The chemical problem at this site was how to cover exposed hydrophobic side chains on strands and loops while satisfying the polar groups among them. The target was an arrestin-like N-terminal domain-containing protein from a Candidatus Lokiarchaeota archaeon, possibly just one domain of it, and the binder was a 113-residue nanobody. All structures and binding effects here were computed, not measured in a laboratory.

Target sequence: MPNIYIKYTISNQKIIYNPGDIISGTFSLENRENQDQKLKKVEIKYVEFYYALQRIIFKHVWNPIMNTLKHRVVDKKRIIKAGETLEYAFKFKLPSTWKVKNSRKIKDWKLILCFFEKTGLVSSTGIDGNGVYEVPAVKKS

Starting nanobody: DVQLVESGGGLVQPGGSLRLSCAASESLFMFFYMAWYRQGPGEQRELVAVIKNDGTTEYADSVKGRFTISRDNAKNMVYLLMSNLRPEDTAVYYCNRVDSTPWGQGTQVTVSS

Backbone model:
């Protein structure tokens, strides 16, 4: 299994973010293995997450839904040496609108900034999913 | 952009056991409800088991007490431990987020003497 540890730091972190605000910072990838690994891709996704009331075969449930709002590949085809840490800067302007509309059939909306590494066949937010930042944002329709 | 790879299927005698595995590419895996489905010959795909993001589970009546769904969020894995298998459990098994597409290729389970 890939053993890449992800950390991030948000610059000038706000208590609350509004549509159109800038979010910036750095994130790092640490290769905790004793061997070099090939990073096929390093990427950032910016997503909205919420629960939607849906019918499933057994009953109605609050089903988690995710929509990707922005996506950026920040590196690819890179060797990360045993014990090496790579660091990346990022800067995003938050979208002016969100994809999902207000409805009594949705709840617990949140905005998530995700940092991914891809060393194997699948992308990962690293060990224990640490590459996930829940952005403090207000959903306004 | 979710990729799903099912494995662990095979031929087993009635009463036997198998453990299915599912590798999910989605890094936000820990936020989603995950499920196993199955599709027998000439049948529609049916929901077999669900595991919620808090770890609670639900099962179709036909498999209660025999099947156990579990997840490993650190590895982005979902498992289905199938015990006391019956010929009617013969199907291609698929994992997915609840009520989502696209599907993986599935893994064939055949229960036959």
């Amino acid at each position: 299994m890939p053993n890449i540890y992800i950390k991030y730091t948000i610059s000038n972190q706000k208590i609350i973010y509004n549509p159109g605000d800038i979010i910036s910072g750095t994130f790092s990838l640490e290769n905790r293995e004793n061997q070099d690994q090939k990073l096929k891709k390093v990427e950032i996704k910016y997503v909205e997450f919420y629960y939607a009331l849906q019918r499933i075969i057994f009953k109605h449930v609050w089903n988690p839904i995710m929509n990707t709002l922005k996506h950026r590949v920040v590196d690819k085809k890179r060797i990360i040496k045993a014990g090496e840490t790579l660091e990346y800067a990022f800067k995003f302007k938050l979208p002016s609108t969100w994809k999902v509309k207000n409805s009594r059939k949705i709840k617990d909306w949140k905005l998530i900034l995700c940092f991914f590494e891809k060393t194997g066949l699948v992308s990962s937010t690293g060990i224990d999913g640490n590459g996930v930042y829940e952005v403090p944002a207000v959903k306004k329709s | 952009d979710v990729q799903l790879v099912e494995s662990g299927g095979g031929l087993v005698q009635p009463g036997g056991s198998l453990r299915l595995s599912c590798a999910a590419s989605e890094s936000l895996f820990m936020f989603f409800y995950m499920a196993w489905y199955r599709q027998g010959p000439g049948e529609q795909r049916e929901l077999v088991a669900v595991i919620k993001n808090d770890g609670t589970t639900e099962y179709a009546d036909s498999v209660k007490g025999r099947f156990t769904i579990s997840r490993d969020n650190a590895k982005n894995m979902v498992y289905l431990l199938m015990s006391n298998l019956r010929p009617e459990d013969t199907a291609v098994y698929y994992c997915n987020r609840v009520d989502s597409t696209p599907w993986g290729q599935g893994t064939q389970v055949t229960v036959s003497s």

Numbering is sequential along each chain, with no antibody scheme. Every substitution was made in the nanobody and compared with the working design, the best one up to that point.

The first step, Asn53→His in CDR2, was predicted to weaken binding. Asn53 had only grazed target Tyr51 and Pro64, and with histidine no reliable pose emerged. The ring may have been too bulky, though such faint contacts explain little. Asn53 stayed.

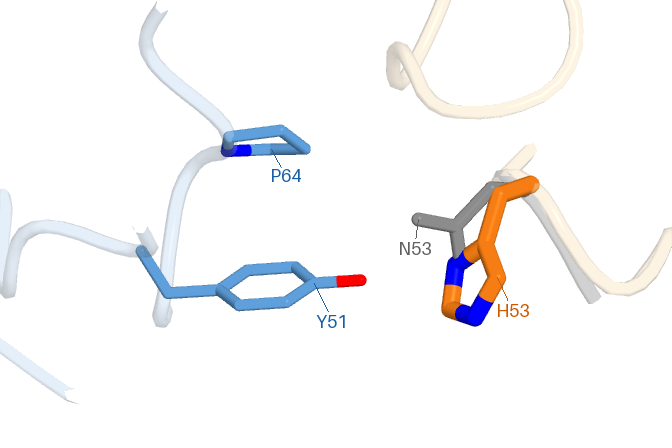
Asn53→His laid onto the earlier pose near target Tyr51 and Pro64, with the old side chain gray, the new one orange and target residues blue. Throughout, dashed lines are the polar contacts of just the one model drawn; only those that persist from model to model count as bonds in the text.

With Tyr33→His in CDR1, predicted binding improved. Tyrosine had hydrogen-bonded to the backbone of target Trp62 and rested against Trp62, Asn63 and Pro64. Histidine kept the bond and the Pro64 contact, while framework Leu47 moved from target Ile57 to Ile56. The smaller ring perhaps reached the backbone with less crowding. His33 entered the working design.

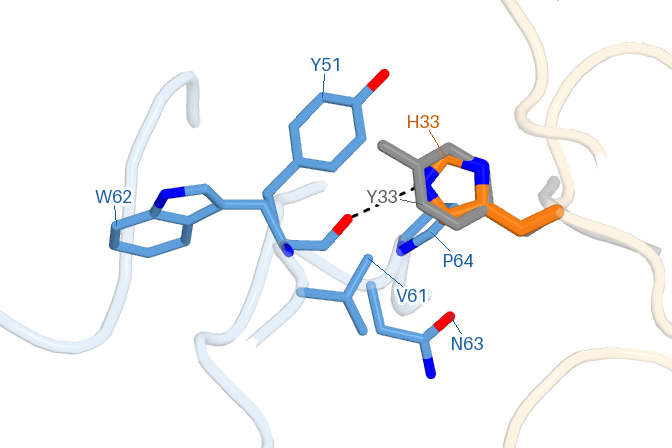
Tyr33→His beside target Trp62, Asn63 and Pro64.

Leu28→Phe in CDR1 left modelled binding about where it was. Leucine already lay against a hydrophobic patch formed by target Met66, Cys114 and Phe116, and phenylalanine extended this to Val47. Elsewhere the binder gained contacts with target Ile57 and Val61 but lost those with Phe58. The patch evidently accepted either side chain, and Leu28 remained.

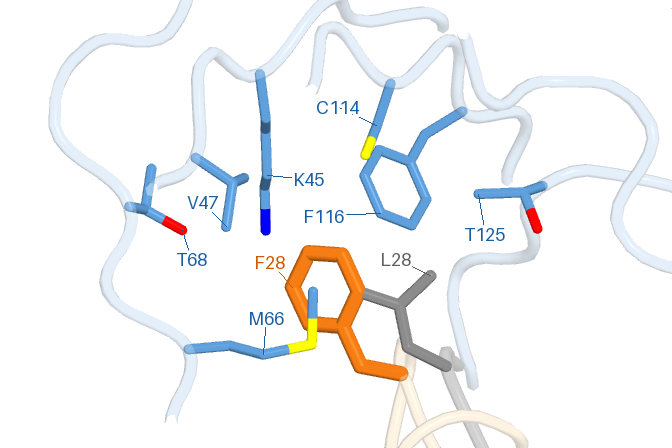
Leu28→Phe among target Val47, Met66, Cys114 and Phe116.

Ser27→Arg + Asp99→Glu would, on this prediction, make binding weaker. Arg27 kept serine's contacts with target Phe116 and Ser123 and added a salt bridge to Glu43. In CDR3, however, Glu99 gave up aspartate's hydrogen bond to target Gln54 and lay against Ile56, a poor partner for a carboxylate. Binder contacts with target Phe58 also disappeared. Neither substitution could be blamed alone, and both were dropped.

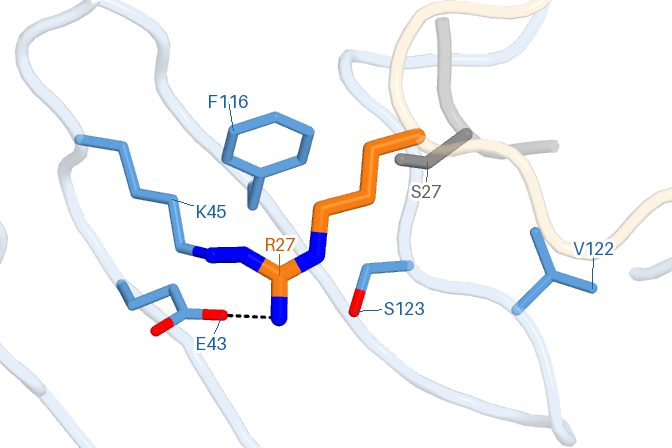
Ser27→Arg near target Glu43, Phe116 and Ser123.

Predicted binding was severely impaired by Leu28→Val + His33→Glu, and the pair was discarded. No dependable pose remained. Valine may have been too short for the target's Met66 patch, and glutamate lacks a donor to replace histidine's at the Trp62 backbone, but the two effects could not be separated.

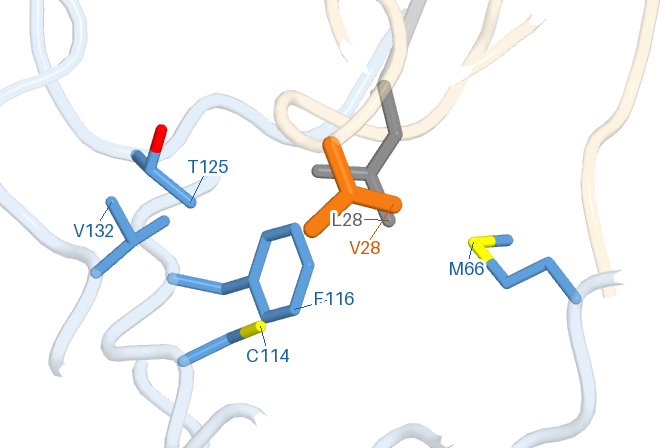
Leu28→Val beside target Met66, Cys114 and Phe116.

Placing Phe31→Leu + His33→Leu in CDR1 shifted computed binding unfavorably. Phe31 had nestled among target Phe49, Met66, Ile112 and Val132, whereas leucine only skimmed Phe49, Pro64 and Met66. Leu33 touched target Val61 and Pro64 but could not hydrogen-bond to Trp62, and the nanobody changed its pose. Both losses plausibly contributed, and the working design stood.

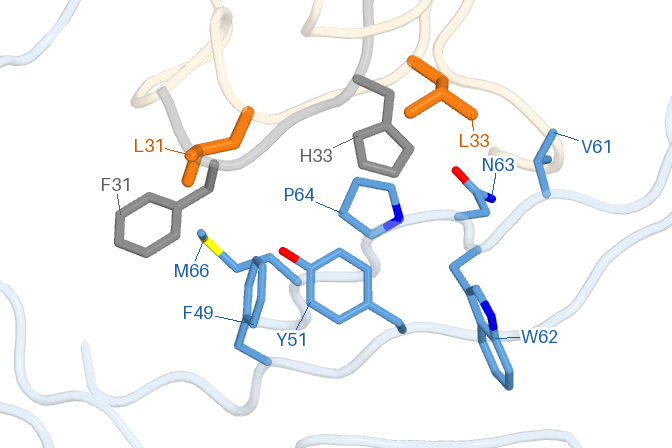
Phe31→Leu + His33→Leu near target Phe49, Val61, Trp62, Pro64 and Met66.

Ser27→Asp + Glu58→Asp made no appreciable difference to predicted binding. Asp27 formed a salt bridge with target Lys45 but also sat close to the like charge of Glu43, so attraction and repulsion may have cancelled. In CDR2, the shorter Asp58 retained glutamate's salt bridge to target Lys59. Neither was carried forward.

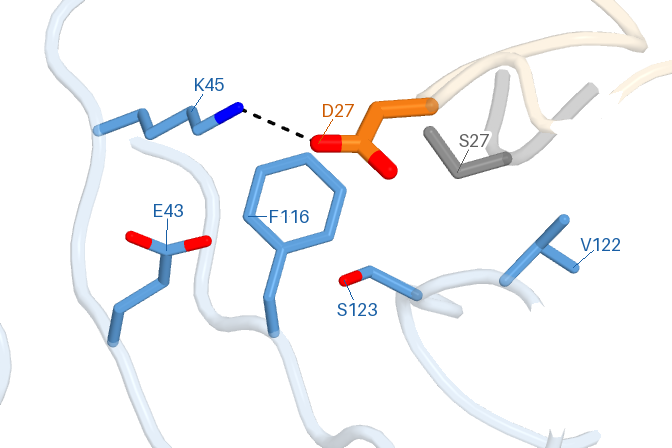
Ser27→Asp near target Glu43, Lys45 and Phe116.

Glu26→Met in CDR1 was predicted to strengthen binding. Both side chains merely brushed target Val122, so direct contact did not explain the gain. The neighboring binder Ser27, however, acquired a hydrogen bond to the backbone of target Ser123. Removing a charge beside this largely nonpolar loop may have let CDR1 settle better. Met26 was adopted.

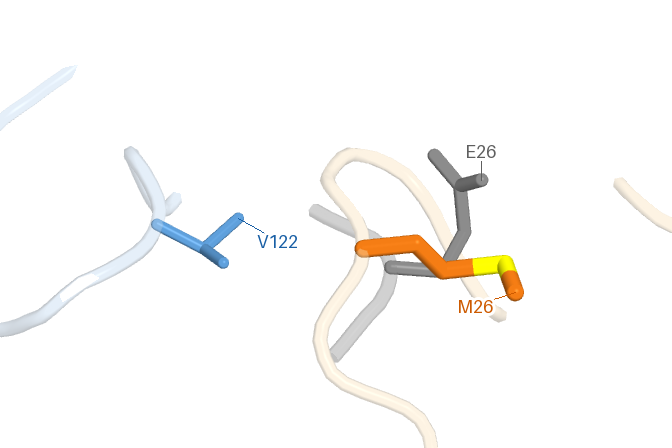
Glu26→Met next to target Val122.

Under Lys52→Leu in CDR2, modelled binding was impaired. Lysine had lightly touched target Val61, and leucine was similarly distant from Val61 and Lys59. The larger changes came elsewhere: binder Leu28 lost target Cys114 and Phe116, and binder Phe31 lost Met66. New contacts with target Ile56, Asn63 and Pro64 apparently did not compensate, so Lys52 stayed.

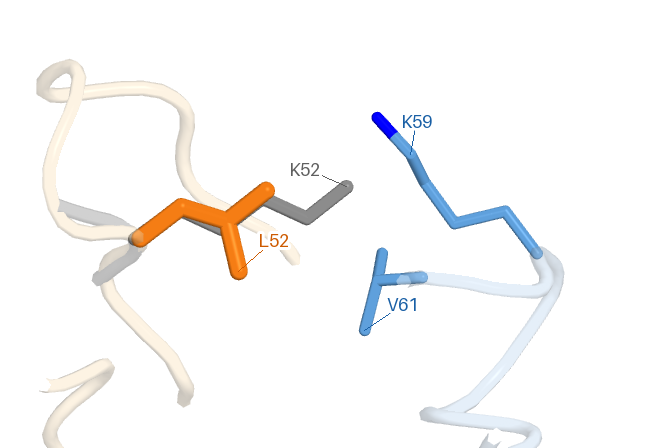
Lys52→Leu near target Lys59 and Val61, with the old binder laid onto the new pose.

Asn53→Leu moved predicted binding sharply in the unfavorable direction and was rejected. By now Asn53 was hydrogen-bonded to target Tyr51, and with leucine the complex had no convincing pose. Leucine is similar in size but cannot make that bond. Together with the histidine result, this suggested a need for a compact polar group.

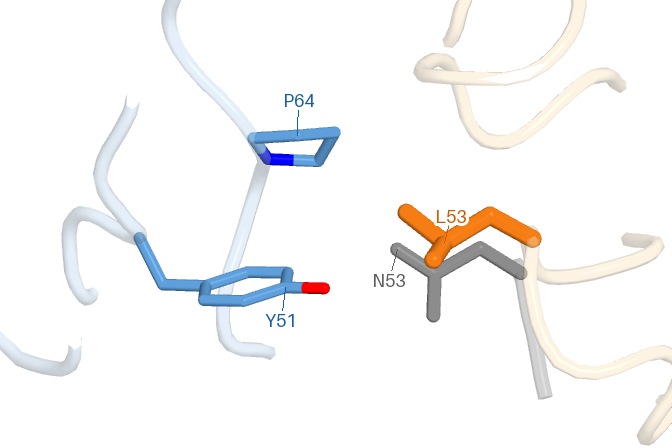
Asn53→Leu beside target Tyr51 and Pro64.

His33→Ile would make binding much weaker, according to the prediction. No trustworthy pose was found. Isoleucine cannot hydrogen-bond to the backbone of target Trp62, and its branched shape probably suited Pro64 less well than a flat ring did. As a lone substitution, it showed that position 33 was sensitive in its own right. His33 was retained.

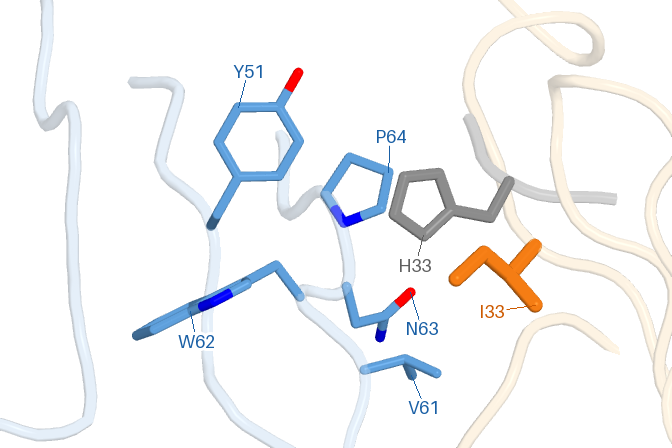
His33→Ile next to target Trp62 and Pro64.

Computed binding was also badly impaired with Leu28→Lys + His33→Thr, which was set aside. Without a reliable pose, the causes could only be inferred. Lysine would bring a charge into the target's hydrophobic Met66 patch, and threonine's hydroxyl might fall short of the Trp62 backbone.

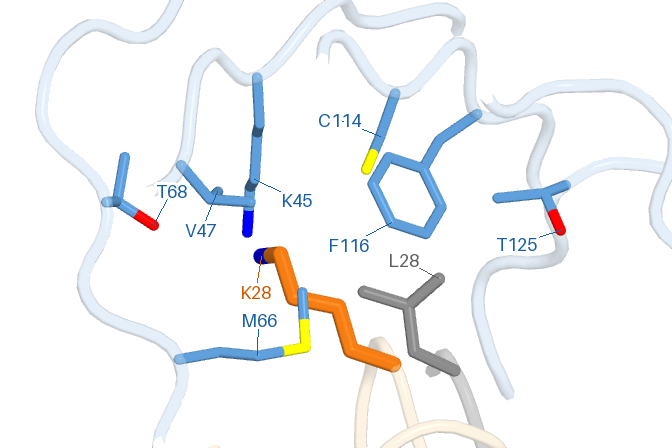
Leu28→Lys among target Lys45, Met66, Cys114 and Phe116.

Phe31→Leu + Val98→Ala produced a large unfavorable shift in predicted binding, and neither was kept. Phe31 had occupied the target's Phe49 and Met66 surface, while Val98 in CDR3 had leaned on target Asn63 and hydrogen-bonded to it through its own backbone. Alanine could in principle keep that bond, so reduced hydrophobic bulk at one or both positions seemed the likelier reason that no clear pose survived.

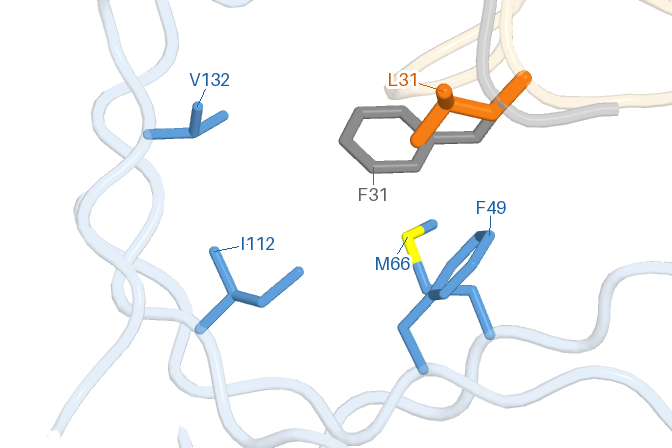
Phe31→Leu beside target Phe49, Met66, Ile112 and Val132.

With Tyr59→Leu in CDR2, binding was predicted to be essentially no different. Neither side chain made a lasting contact with the target, which fitted a position outside the interface. Tyr59 stayed.

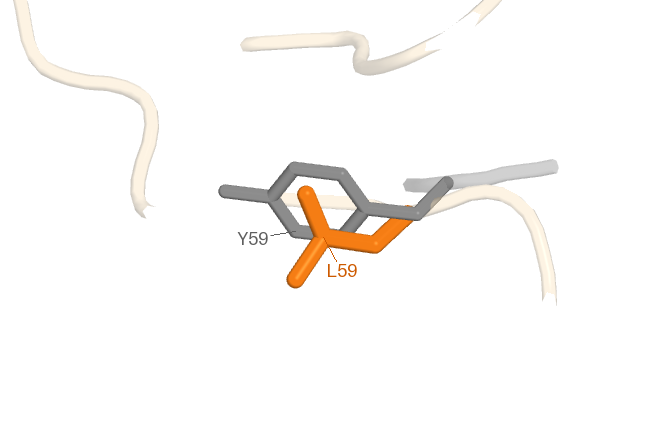
Tyr59→Leu, with no target residue close enough to be drawn.

Modelled binding under Leu28→Tyr + Asn53→Tyr was greatly impaired, with no well-defined pose. Tyr28 would add a hydroxyl to a nonpolar patch that had tolerated phenylalanine, and Tyr53 would replace the small amide bonded to target Tyr51 with a large ring. Since position 53 had already resisted substitution, this said little about tyrosine at 28. Both were dropped.

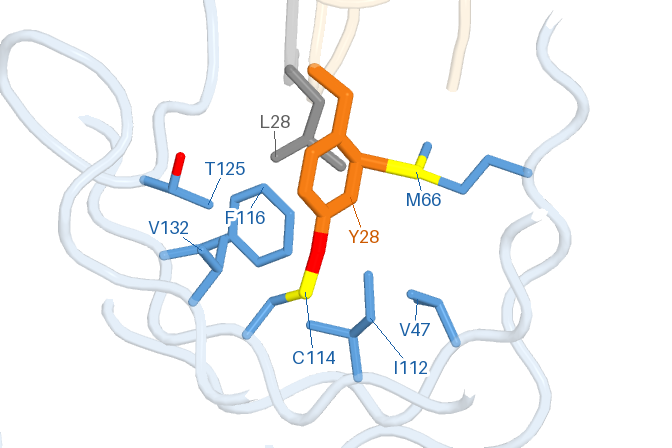
Leu28→Tyr among target Met66, Cys114, Phe116 and Thr125.

Ser27→Val shifted predicted binding strongly for the worse and was not kept. Serine had touched target Phe116 and hydrogen-bonded to the Ser123 backbone, while valine gave no credible pose. The missing hydroxyl may have mattered, but so may branching near the backbone, since aspartate had been tolerated in an earlier pair, before that bond appeared.

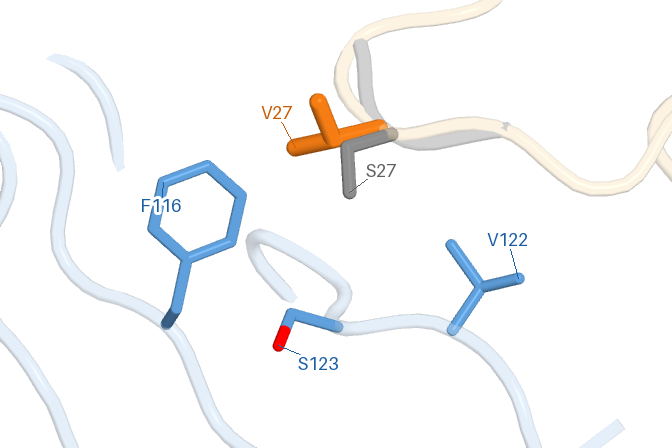
Ser27→Val laid onto the earlier pose near target Phe116, Val122 and Ser123.

On this prediction, Leu28→Phe + Asp99→Asn would make binding stronger. Phe28 kept target Met66 and Phe116 and exchanged Cys114 for Thr125. Asn99 hydrogen-bonded to target Gln54, which aspartate by then hardly reached, and binder Val50 picked up target Ile56. The gain came even though binder Phe31 left target Phe49 and Ile112, and binder Asn53 lost its bond to Tyr51.

Phe28 alone had been neutral, hinting that the uncharged amide helped, but that comparison predated Met26 and could not settle the credit. Both joined the working design.

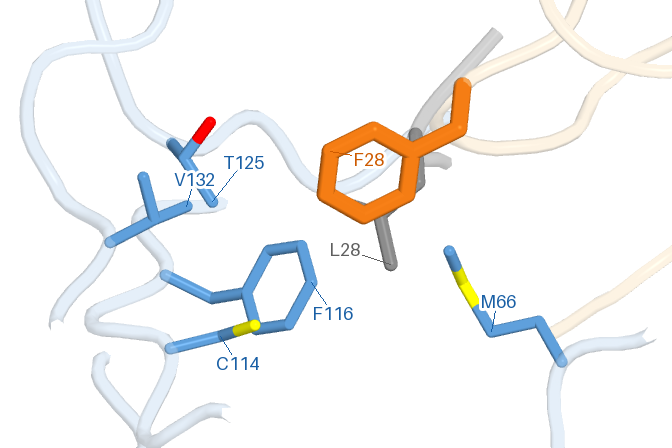
Leu28→Phe against target Met66, Phe116 and Thr125.

Predicted binding improved with Val50→Met + Val98→Leu. In CDR2, Met50 maintained valine's contact with target Ile56. Leu98 kept both the packing against target Asn63 and the backbone hydrogen bond to it, and also reached Ile56. The longer nonpolar side chains probably enclosed that isoleucine more fully, though their separate contributions were unknown. Both were carried forward.

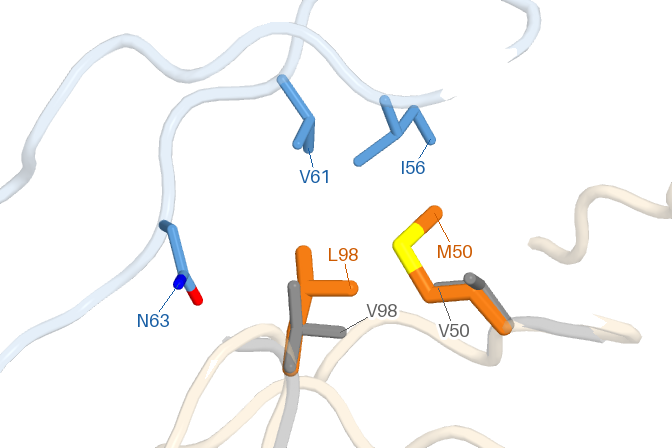
Val50→Met + Val98→Leu around target Ile56, Val61 and Asn63.

That made the best design overall Glu26→Met + Leu28→Phe + Tyr33→His + Val50→Met + Val98→Leu + Asp99→Asn. It was predicted to bind far better than the starting nanobody, with a confidently modelled interface.

Final nanobody: DVQLVESGGGLVQPGGSLRLSCAASMSFFMFFHMAWYRQGPGEQRELVAMIKNDGTTEYADSVKGRFTISRDNAKNMVYLLMSNLRPEDTAVYYCNRLNSTPWGQGTQVTVSS

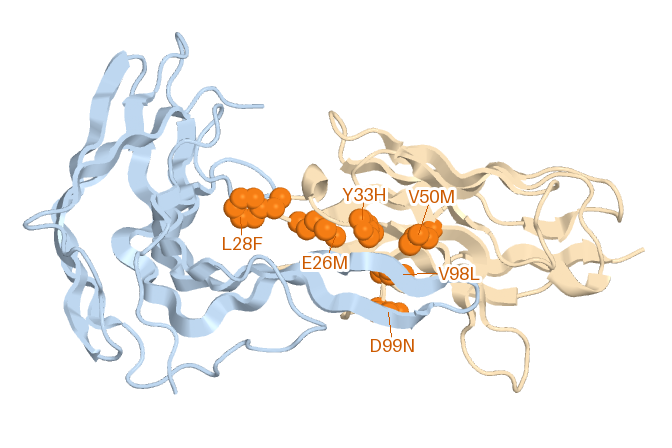
The whole final complex, with the target pale blue, the binder pale orange and side chains that differ from the start as orange spheres.

For this target, the predictions favored hydrophobic cover in two places. Target Met66 and Phe116 took leucine or phenylalanine at binder position 28, with binder Phe32 also on Met66. Target Ile56 was covered by binder Leu47, Met50 and Leu98, the longer pair at 50 and 98 doing better than two valines.

Around those patches, the predictions favored precisely placed polar groups from the binder: a compact hydrogen-bonding ring at 33 for the target's Trp62 backbone, serine at 27 for the Ser123 backbone, asparagine at 99 for Gln54, and an acid at 58 for Lys59. The backbone of binder residue 98 bonded to target Asn63, and methionine was preferred to glutamate at binder position 26.

They argued against aliphatic side chains at binder position 33, valine at 27, leucine at 52 and replacing Asn53, even though its hydrogen bond did not persist. Shortening or charging position 28 and shrinking Phe31 also looked unfavorable, though these were only tested in pairs. Neither variant with a new salt bridge at position 27 improved predicted binding.